The target is a VapC family toxin from a type II toxin-antitoxin system of Deinococcus.

Target sequence: MIIALDTNILVDLWAATPQGQLNSSALSRLAASGHGFVVCGVVYAELHAVPTITKVALDQALLQMLISVDSSSTLKMWEETGRVHALICQRRRSAGAVSNRRPLADHLIGAHALCRTDALLTHNARDFSDFTTLNIICI

Starting binder sequence: MIEKLEEYLEKVAEKKGIPVPYRLGPWFIFAKAAGYSYEKMVEITAFIVKDYGENPEDFLKWLEEN

Predicted structure:
């Protein structure tokens, strides 16, 4: 399989947190099973904002792990992003939310994983539950 | 030095059939890129050795002798 990585999977490795130990084991087992890894353009962009990350160090770590950066987008990805965004906005209006401005980052991550990969590896499966056919590996 | 840690991990990973480039382990690779101390890298190495099914105490003993 080609497995998309959510941002926090890599952040916890970089920050060497206890969750990073679990993430390292999961990635090693998936790689030993012959799976490949990818990050979408949104995840790559979010990683640049992590304190202490430099572009050079990030690119070297990704290359060394054979984690590709897939910055491609398709109309289907934008359609799925929009569909999930509309669902979330509608639920927020029904709950009485005032502001309609919300980041699309998680919707783009989920849509990319659904449209261009075989699964999403994440800590937060609930954040992607509106992608009902998405194969979510929650760790 | 970090190179000794890499040499040890490569040997353990090769014994266990882990494919290149994953032999050093994801945590090691990202922590090295982040610039953590040698002592932290030793801790991470011991964890990865254990995760690969080898005894981390054998690694620590080897490190003291080399």
């Amino acid at each position: 399989m080609i497995i998309a990585l959510d941002t926090n999977i890599l952040v916890d490795l970089w920050a060497a947190t206890p969750q990073g130990q679990l993430n390292s084991s999961a990635l090693s087992r998936l790689a030993a099973s012959g799976h490949g890894f990818v990050v979408c353009g949104v995840v790559y962009a979010e990683l640049h904002a992590v304190p202490t990350i430099t572009k050079v160090a990030l690119d070297q770590a990704l290359l060394q792990m054979l984690i590709s950066v897939d910055s491609s987008s398709t109309l289907k990805m934008w359609e799925e992003t929009g569909r999930v965004h509309a669902l979330i906005c509608q639920r927020r209006r029904s709950a009485g939310a005032v502001s309609n401005r919300r980041p699309l980052a998680d919707h783009l991550i989920g849509a990319h994983a659904l449209c261009r990969t075989d699964a999403l590896l994440t800590h937060n499966a609930r954040d992607f539950s509106d992608f009902t056919t998405l194969n979510i590996i929650c760790i | 030095m970090i190179e000794k840690l890499e040499e040890y991990l490569e040997k353990v990973a090769e014994k266990k059939g882990i494919p290149v480039p994953y032999r050093l382990g994801p945590w090691f690779i990202f922590a090295k890129a982040a610039g953590y101390s040698y002592e932290k890298m030793v801790e991470i190495t011991a964890f990865i050795v254990k995760d690969y099914g080898e005894n981390p105490e054998d690694f620590l003993k080897w490190l003291e002798e080399n």

All structures here are computed, and every verdict on binding is a prediction from a modeled interface, not a measurement.

Q: What does p.Ile29Val do to the starting binder?

A: This mutant is expected to bind about equally well, so the start remains the running best. In the binder's second helix, valine touches target Ala61, Gln64 and Met65 just as isoleucine does, suggesting that the extra carbon is dispensable.

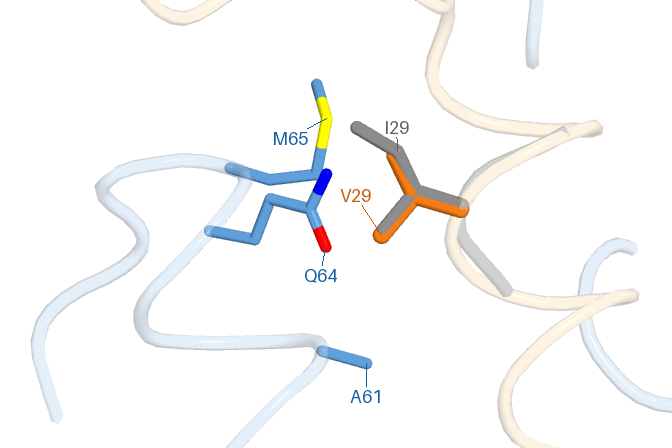
Binder p.Ile29Val beside target Ala61, Gln64 and Met65, with the old side chain gray, the new one orange and target residues blue. In every panel, a dashed line is a polar contact in that particular model; the discussion ignores those that don't recur across predictions.

Q: How do p.Pro21Gly, p.Tyr36Gly and p.Phe47Glu fare together?

A: A much weaker binder is expected, and the model cannot place it reliably. Originally, loop residue Pro21 lies against target Gln64, Met65 and Leu66, loop residue Tyr36 hydrogen-bonds to the backbone of target Trp14 and Ala15, and Phe47 in the third helix meets target Gln21. Glycines remove packing surface and loosen loops, but no single edit can be blamed.

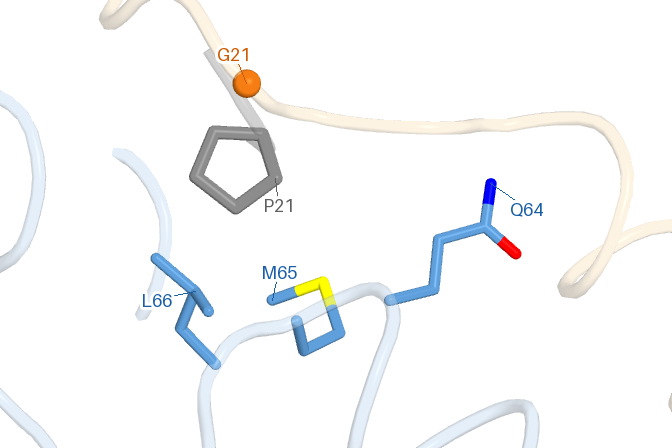
Binder p.Pro21Gly, laid onto the earlier pose, with target Gln64, Met65 and Leu66.

Q: What follows from p.Ala34Val?

A: The mutant is expected to be a far weaker binder, with no dependable docking. Ala34, in the second helix, rests on target Trp14. A branched side chain, less suited to helices, may disturb that fit.

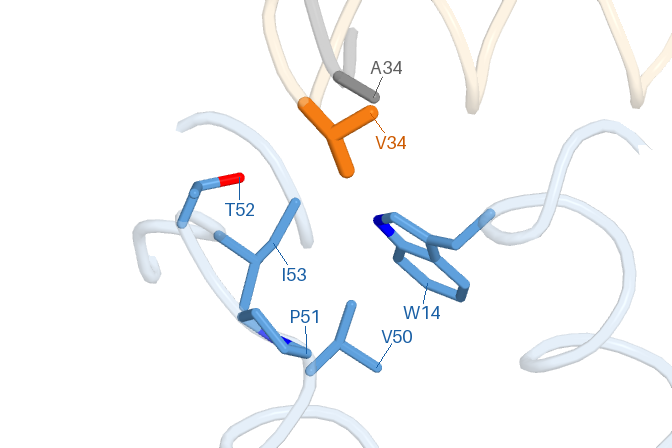
Binder p.Ala34Val with target Trp14, Val50, Pro51, Thr52 and Ile53.

Q: And p.Gly25Leu?

A: Predicted binding is much weaker, and the placement is uncertain. Loop residue Gly25 only grazes target Ser24 and Ser28. Leucine may lack room there, or the loop may need a backbone shape that glycine adopts more easily.

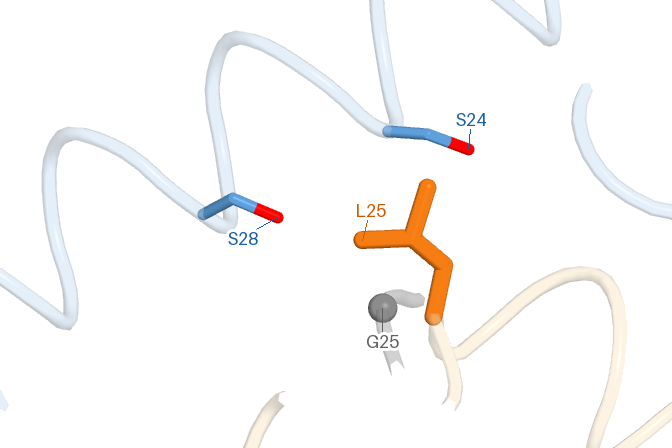
Binder p.Gly25Leu near target Ser24 and Ser28.

Q: What happens with p.Pro21Ile, p.Pro26Trp and p.Ile29His?

A: This combination is expected to be a much weaker binder, without a trustworthy pose. All three original residues touch target Met65, and Pro26, in the second helix, also fits against target Leu13, Ser24 and Leu27. Bulky tryptophan or polar histidine could upset this largely nonpolar patch, though their effects cannot be separated.

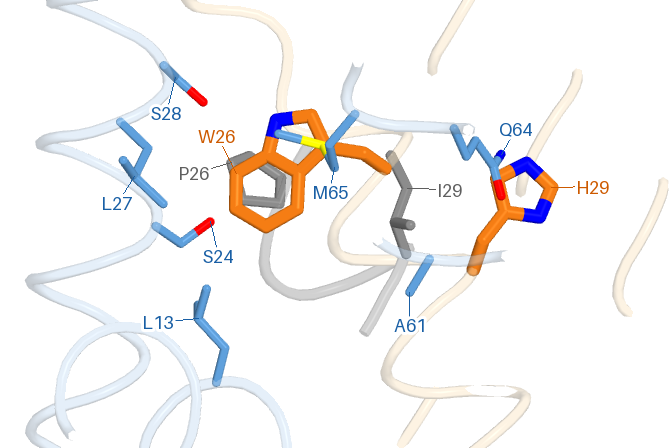
Binder p.Pro26Trp and p.Ile29His, laid onto the earlier pose, with target Leu13, Ser24, Leu27, Ala61, Gln64 and Met65.

Q: How does p.Phe47Tyr compare with the running best?

A: Essentially no change in binding is expected, and the edit is not kept. The ring still lies against target Gln21 and adds a hydrogen bond to it, which may merely replace one with water.

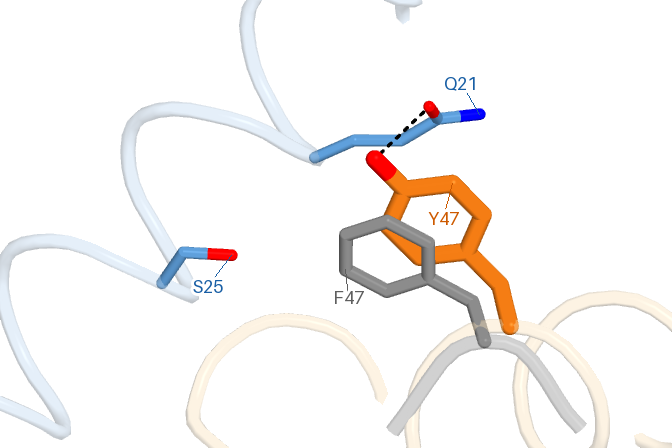
Binder p.Phe47Tyr beside target Gln21 and Ser25.

Q: What is the effect of p.Tyr36Phe?

A: The mutant is expected to be a weaker binder. Without the hydroxyl, this loop residue loses its hydrogen bonds to the backbone of target Trp14 and Ala15 and touches only target Ala16. A purely nonpolar ring seems poorly matched to these polar backbone groups.

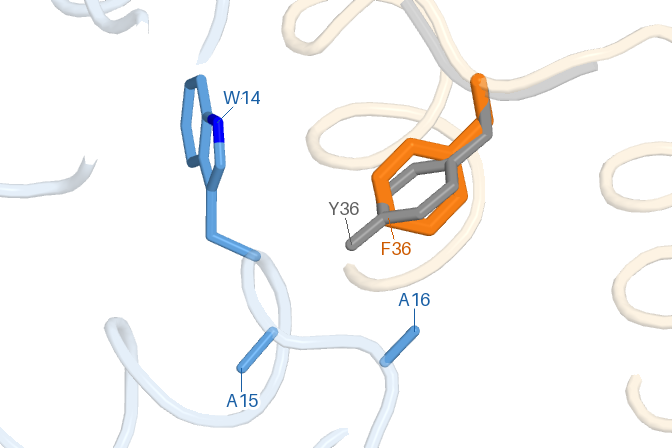
Binder p.Tyr36Phe with target Trp14, Ala15 and Ala16.

Q: What about p.Trp27Phe?

A: A far weaker binder is expected, one the model cannot dock with confidence. Trp27, in the second helix, covers target Leu13, Ala16, Gln21 and Ser24, and its backbone hydrogen-bonds to that serine. Phenylalanine lacks tryptophan's reach and polar NH group, either of which might matter.

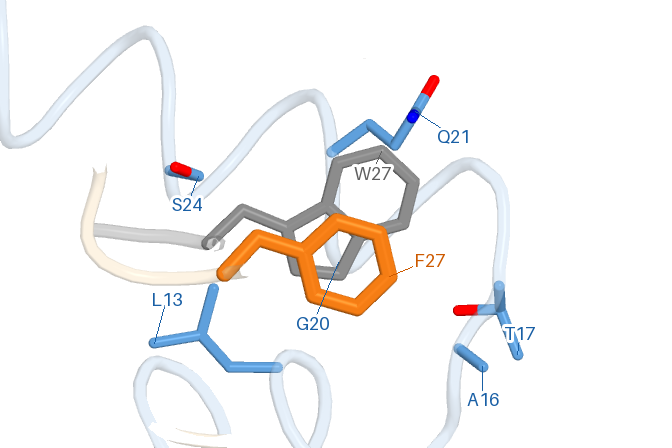
Binder p.Trp27Phe among target Leu13, Ala16, Gln21 and Ser24.

Q: How does p.Tyr36Lys fare?

A: It is expected to give a stronger binder and becomes the running best. Lysine touches only target Ala15, giving up tyrosine's hydrogen bonds, so the contacts do not explain the gain. Those bonds are evidently dispensable, and a flexible, charged side chain may suit this spot better than a ring.

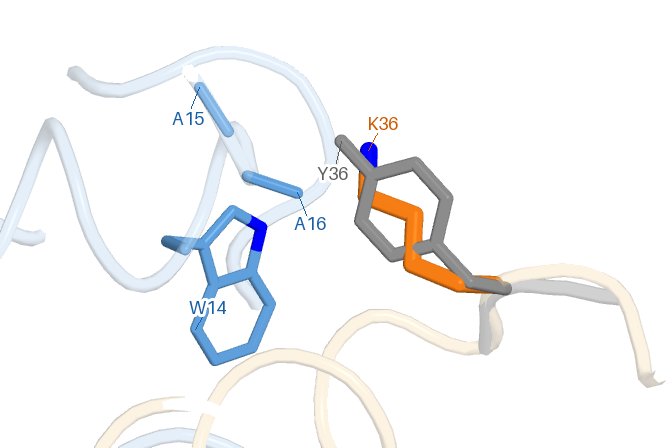
Binder p.Tyr36Lys with target Trp14, Ala15 and Ala16.

Q: With Lys36 in place, what do p.Ile29Val, p.Phe30Val and p.Ala31Phe do?

A: Together they are expected to make a much weaker binder, with no reliable placement. In the second helix, Phe30 nestles among target Leu10, Leu13, Trp14, Ala61, Met65 and Ile67, while Ala31 only brushes target Leu13. Val29 was tolerated alone, so suspicion falls on emptying that hydrophobic pocket, adding bulk at position 31, or both.

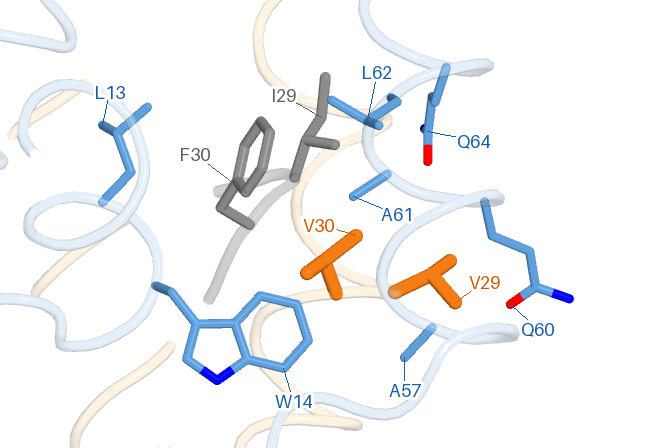
Binder p.Phe30Val and p.Ile29Val, laid onto the earlier pose, with target Leu13, Trp14, Ala61 and Gln64.

Q: What comes of p.Pro26Tyr, p.Trp27Asn and p.Ala34Phe?

A: This mutant is expected to be a weaker binder. Tyr26 keeps proline's contacts and adds target Phe37 and Ile67, while Phe34 reaches beyond target Trp14 to Val50 and Ile53. Asn27, however, retains only target Ser24, abandoning Leu13, Ala16 and Gln21. That loss may outweigh the added packing, but none of the edits is isolated.

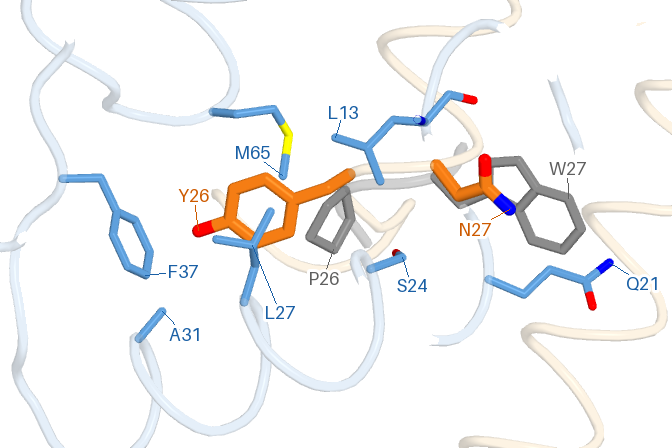
Binder p.Pro26Tyr and p.Trp27Asn with target Leu13, Gln21, Ser24, Leu27, Phe37 and Met65.

Q: What does p.Trp27Gln do?

A: A stronger binder is expected, and Gln27 joins Lys36 in the running best. Glutamine keeps the packing against target Leu13 and Ala16 and the backbone bond to target Ser24, while adding hydrogen bonds to the backbone of target Leu13 and Gln21. Its amide seems to have the right reach to satisfy these groups.

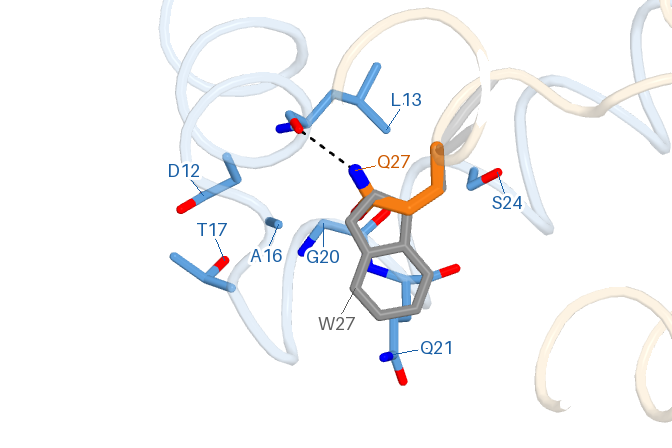
Binder p.Trp27Gln among target Leu13, Ala16, Gln21 and Ser24.

Q: How does the running best respond to p.Ile29Val, p.Tyr52Arg and p.Asn55Asp?

A: The mutant is expected to be a stronger binder, and all three edits carry forward. Val29 keeps isoleucine's contacts, and neither position 52 in the third helix nor position 55 in a loop steadily touches the target, before or after. Binder Tyr22 gains contact with target Leu27 and Ser28, hinting at an indirect effect, but no one edit earns the credit.

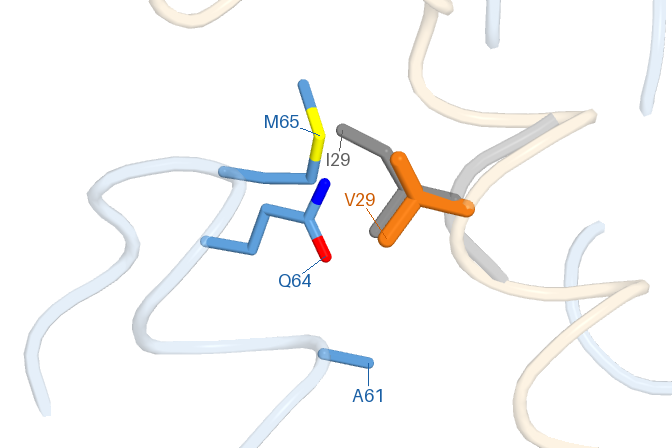
Binder p.Ile29Val with target Ala61, Gln64 and Met65.

Q: What results from p.Pro26Gln, p.Ala34Ile and p.Asp51Gly?

A: Binding is expected to be far weaker, and no credible pose emerges. The edits put a polar group into Pro26's mostly nonpolar site, place a branched residue by target Trp14, and remove the third helix's hydrogen bond from Asp51 to target Ser25. Any of these could contribute.

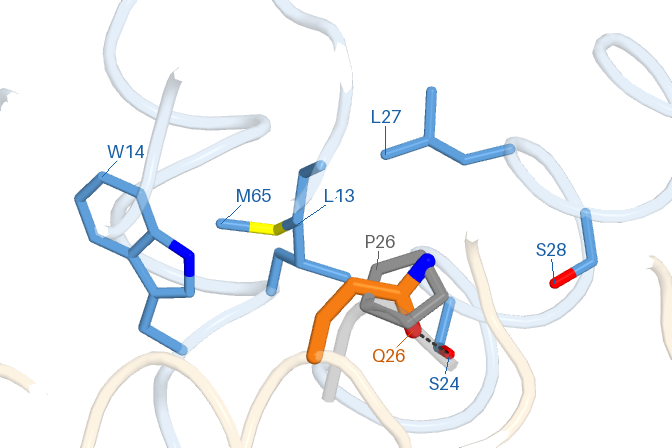
Binder p.Pro26Gln with target Leu13, Ser24, Leu27 and Met65.

Q: And p.Gln27Arg?

A: This is expected to be a much weaker binder. Arginine hydrogen-bonds to target Gln21 and the backbone of target Ala16 and Thr17, but loses glutamine's packing and hydrogen bond with target Leu13. The longer, charged side chain appears to overshoot the site.

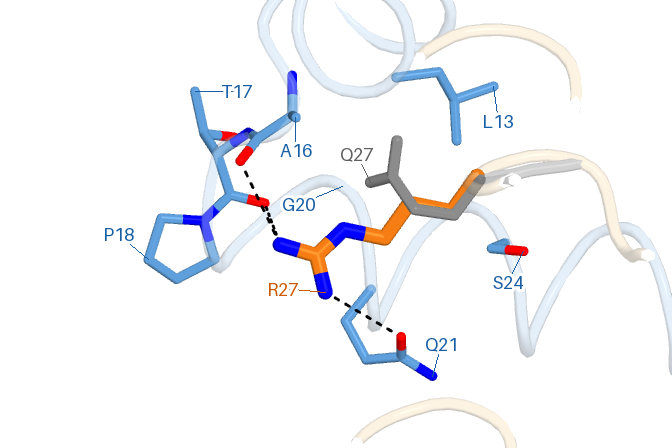
Binder p.Gln27Arg with target Leu13, Ala16, Thr17, Gly20, Gln21 and Ser24.

Q: What is the outcome of p.Phe30Tyr?

A: A far weaker binder is expected, and the pose shifts. Tyrosine leaves target Leu10, Leu13 and Met65, lying instead against target Trp14, Ile53 and Ala57 and hydrogen-bonding to the backbone of target Thr52. Binder Tyr22 and Gln27 each lose a hydrogen bond. The hydrophobic pocket probably cannot accommodate a hydroxyl.

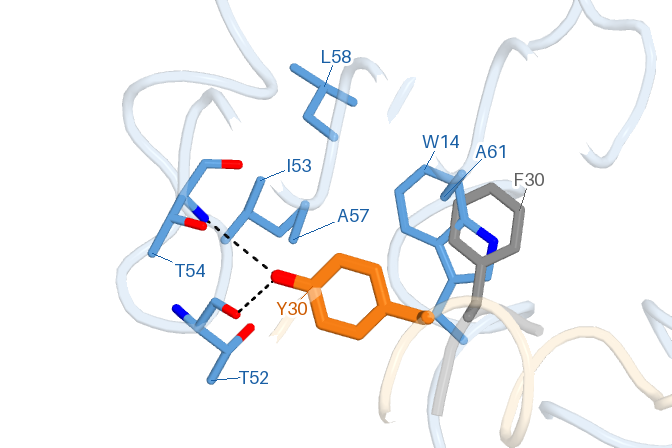
Binder p.Phe30Tyr with target Trp14, Thr52, Ile53, Ala57 and Ala61.

Q: What does p.Ala34Val do in the present running best?

A: Again, the mutant is expected to be a much weaker binder. Valine keeps target Trp14 and adds contacts with target Thr52 and Ile53. However, binder Ala33 loses target Trp14, and binder Gln27 and Lys40 lose hydrogen bonds to the backbone of target Gln21 and Ala16, respectively. The branched side chain may nudge its neighbors out of position.

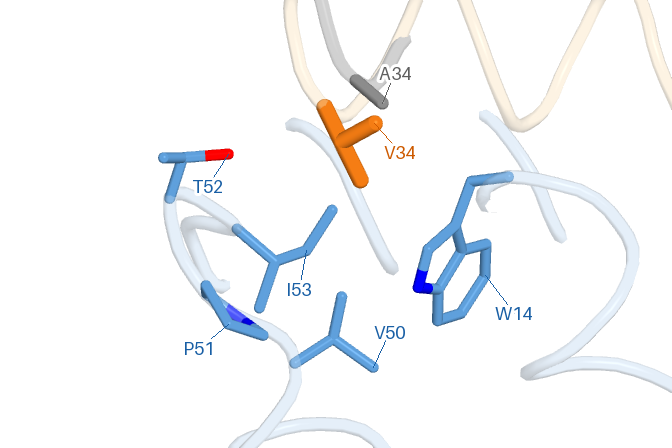
Binder p.Ala34Val beside target Trp14, Thr52 and Ile53.

The best design overall carries p.Trp27Gln, p.Ile29Val, p.Tyr36Lys, p.Tyr52Arg and p.Asn55Asp. It is expected to be a far stronger binder than the start, and its interface is modeled with confidence.

Final binder sequence: MIEKLEEYLEKVAEKKGIPVPYRLGPQFVFAKAAGKSYEKMVEITAFIVKDRGEDPEDFLKWLEEN

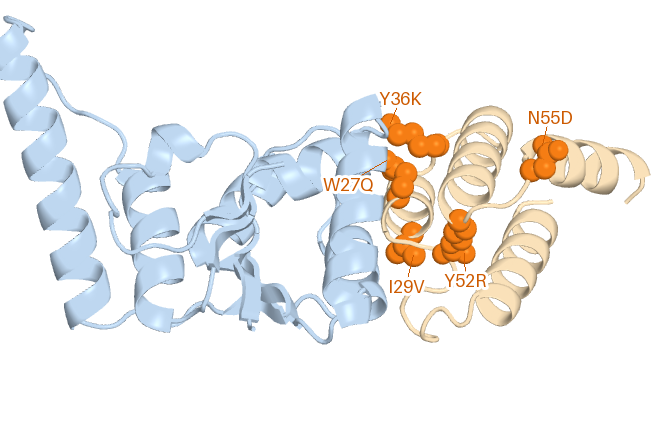
The final complex, with the target pale blue, the binder pale orange and side chains that differ from the start shown as orange spheres.

For this target, the predictions favor a helix that seats binder Phe30 in the hydrophobic pocket around target Leu10, Leu13, Trp14 and Met65. Binder Tyr22, Pro26 and either valine or isoleucine at position 29 extend the packing around target Met65, while binder Ala33 and Ala34 lie against target Trp14.

Around this core, they favor glutamine at binder position 27 to hydrogen-bond with the target backbone, lysine at 36 and glycine at 25. Binder Lys40 and Asp51 supply further hydrogen bonds, and position 47 accepts phenylalanine or tyrosine. Binder Arg52 and Asp55 are supported only as a set with Val29.

The predictions disfavor tyrosine at binder position 30, valine at 34, leucine at 25, phenylalanine at 36, and phenylalanine or arginine at 27. New contacts offer little when they displace the ones that seat the helix.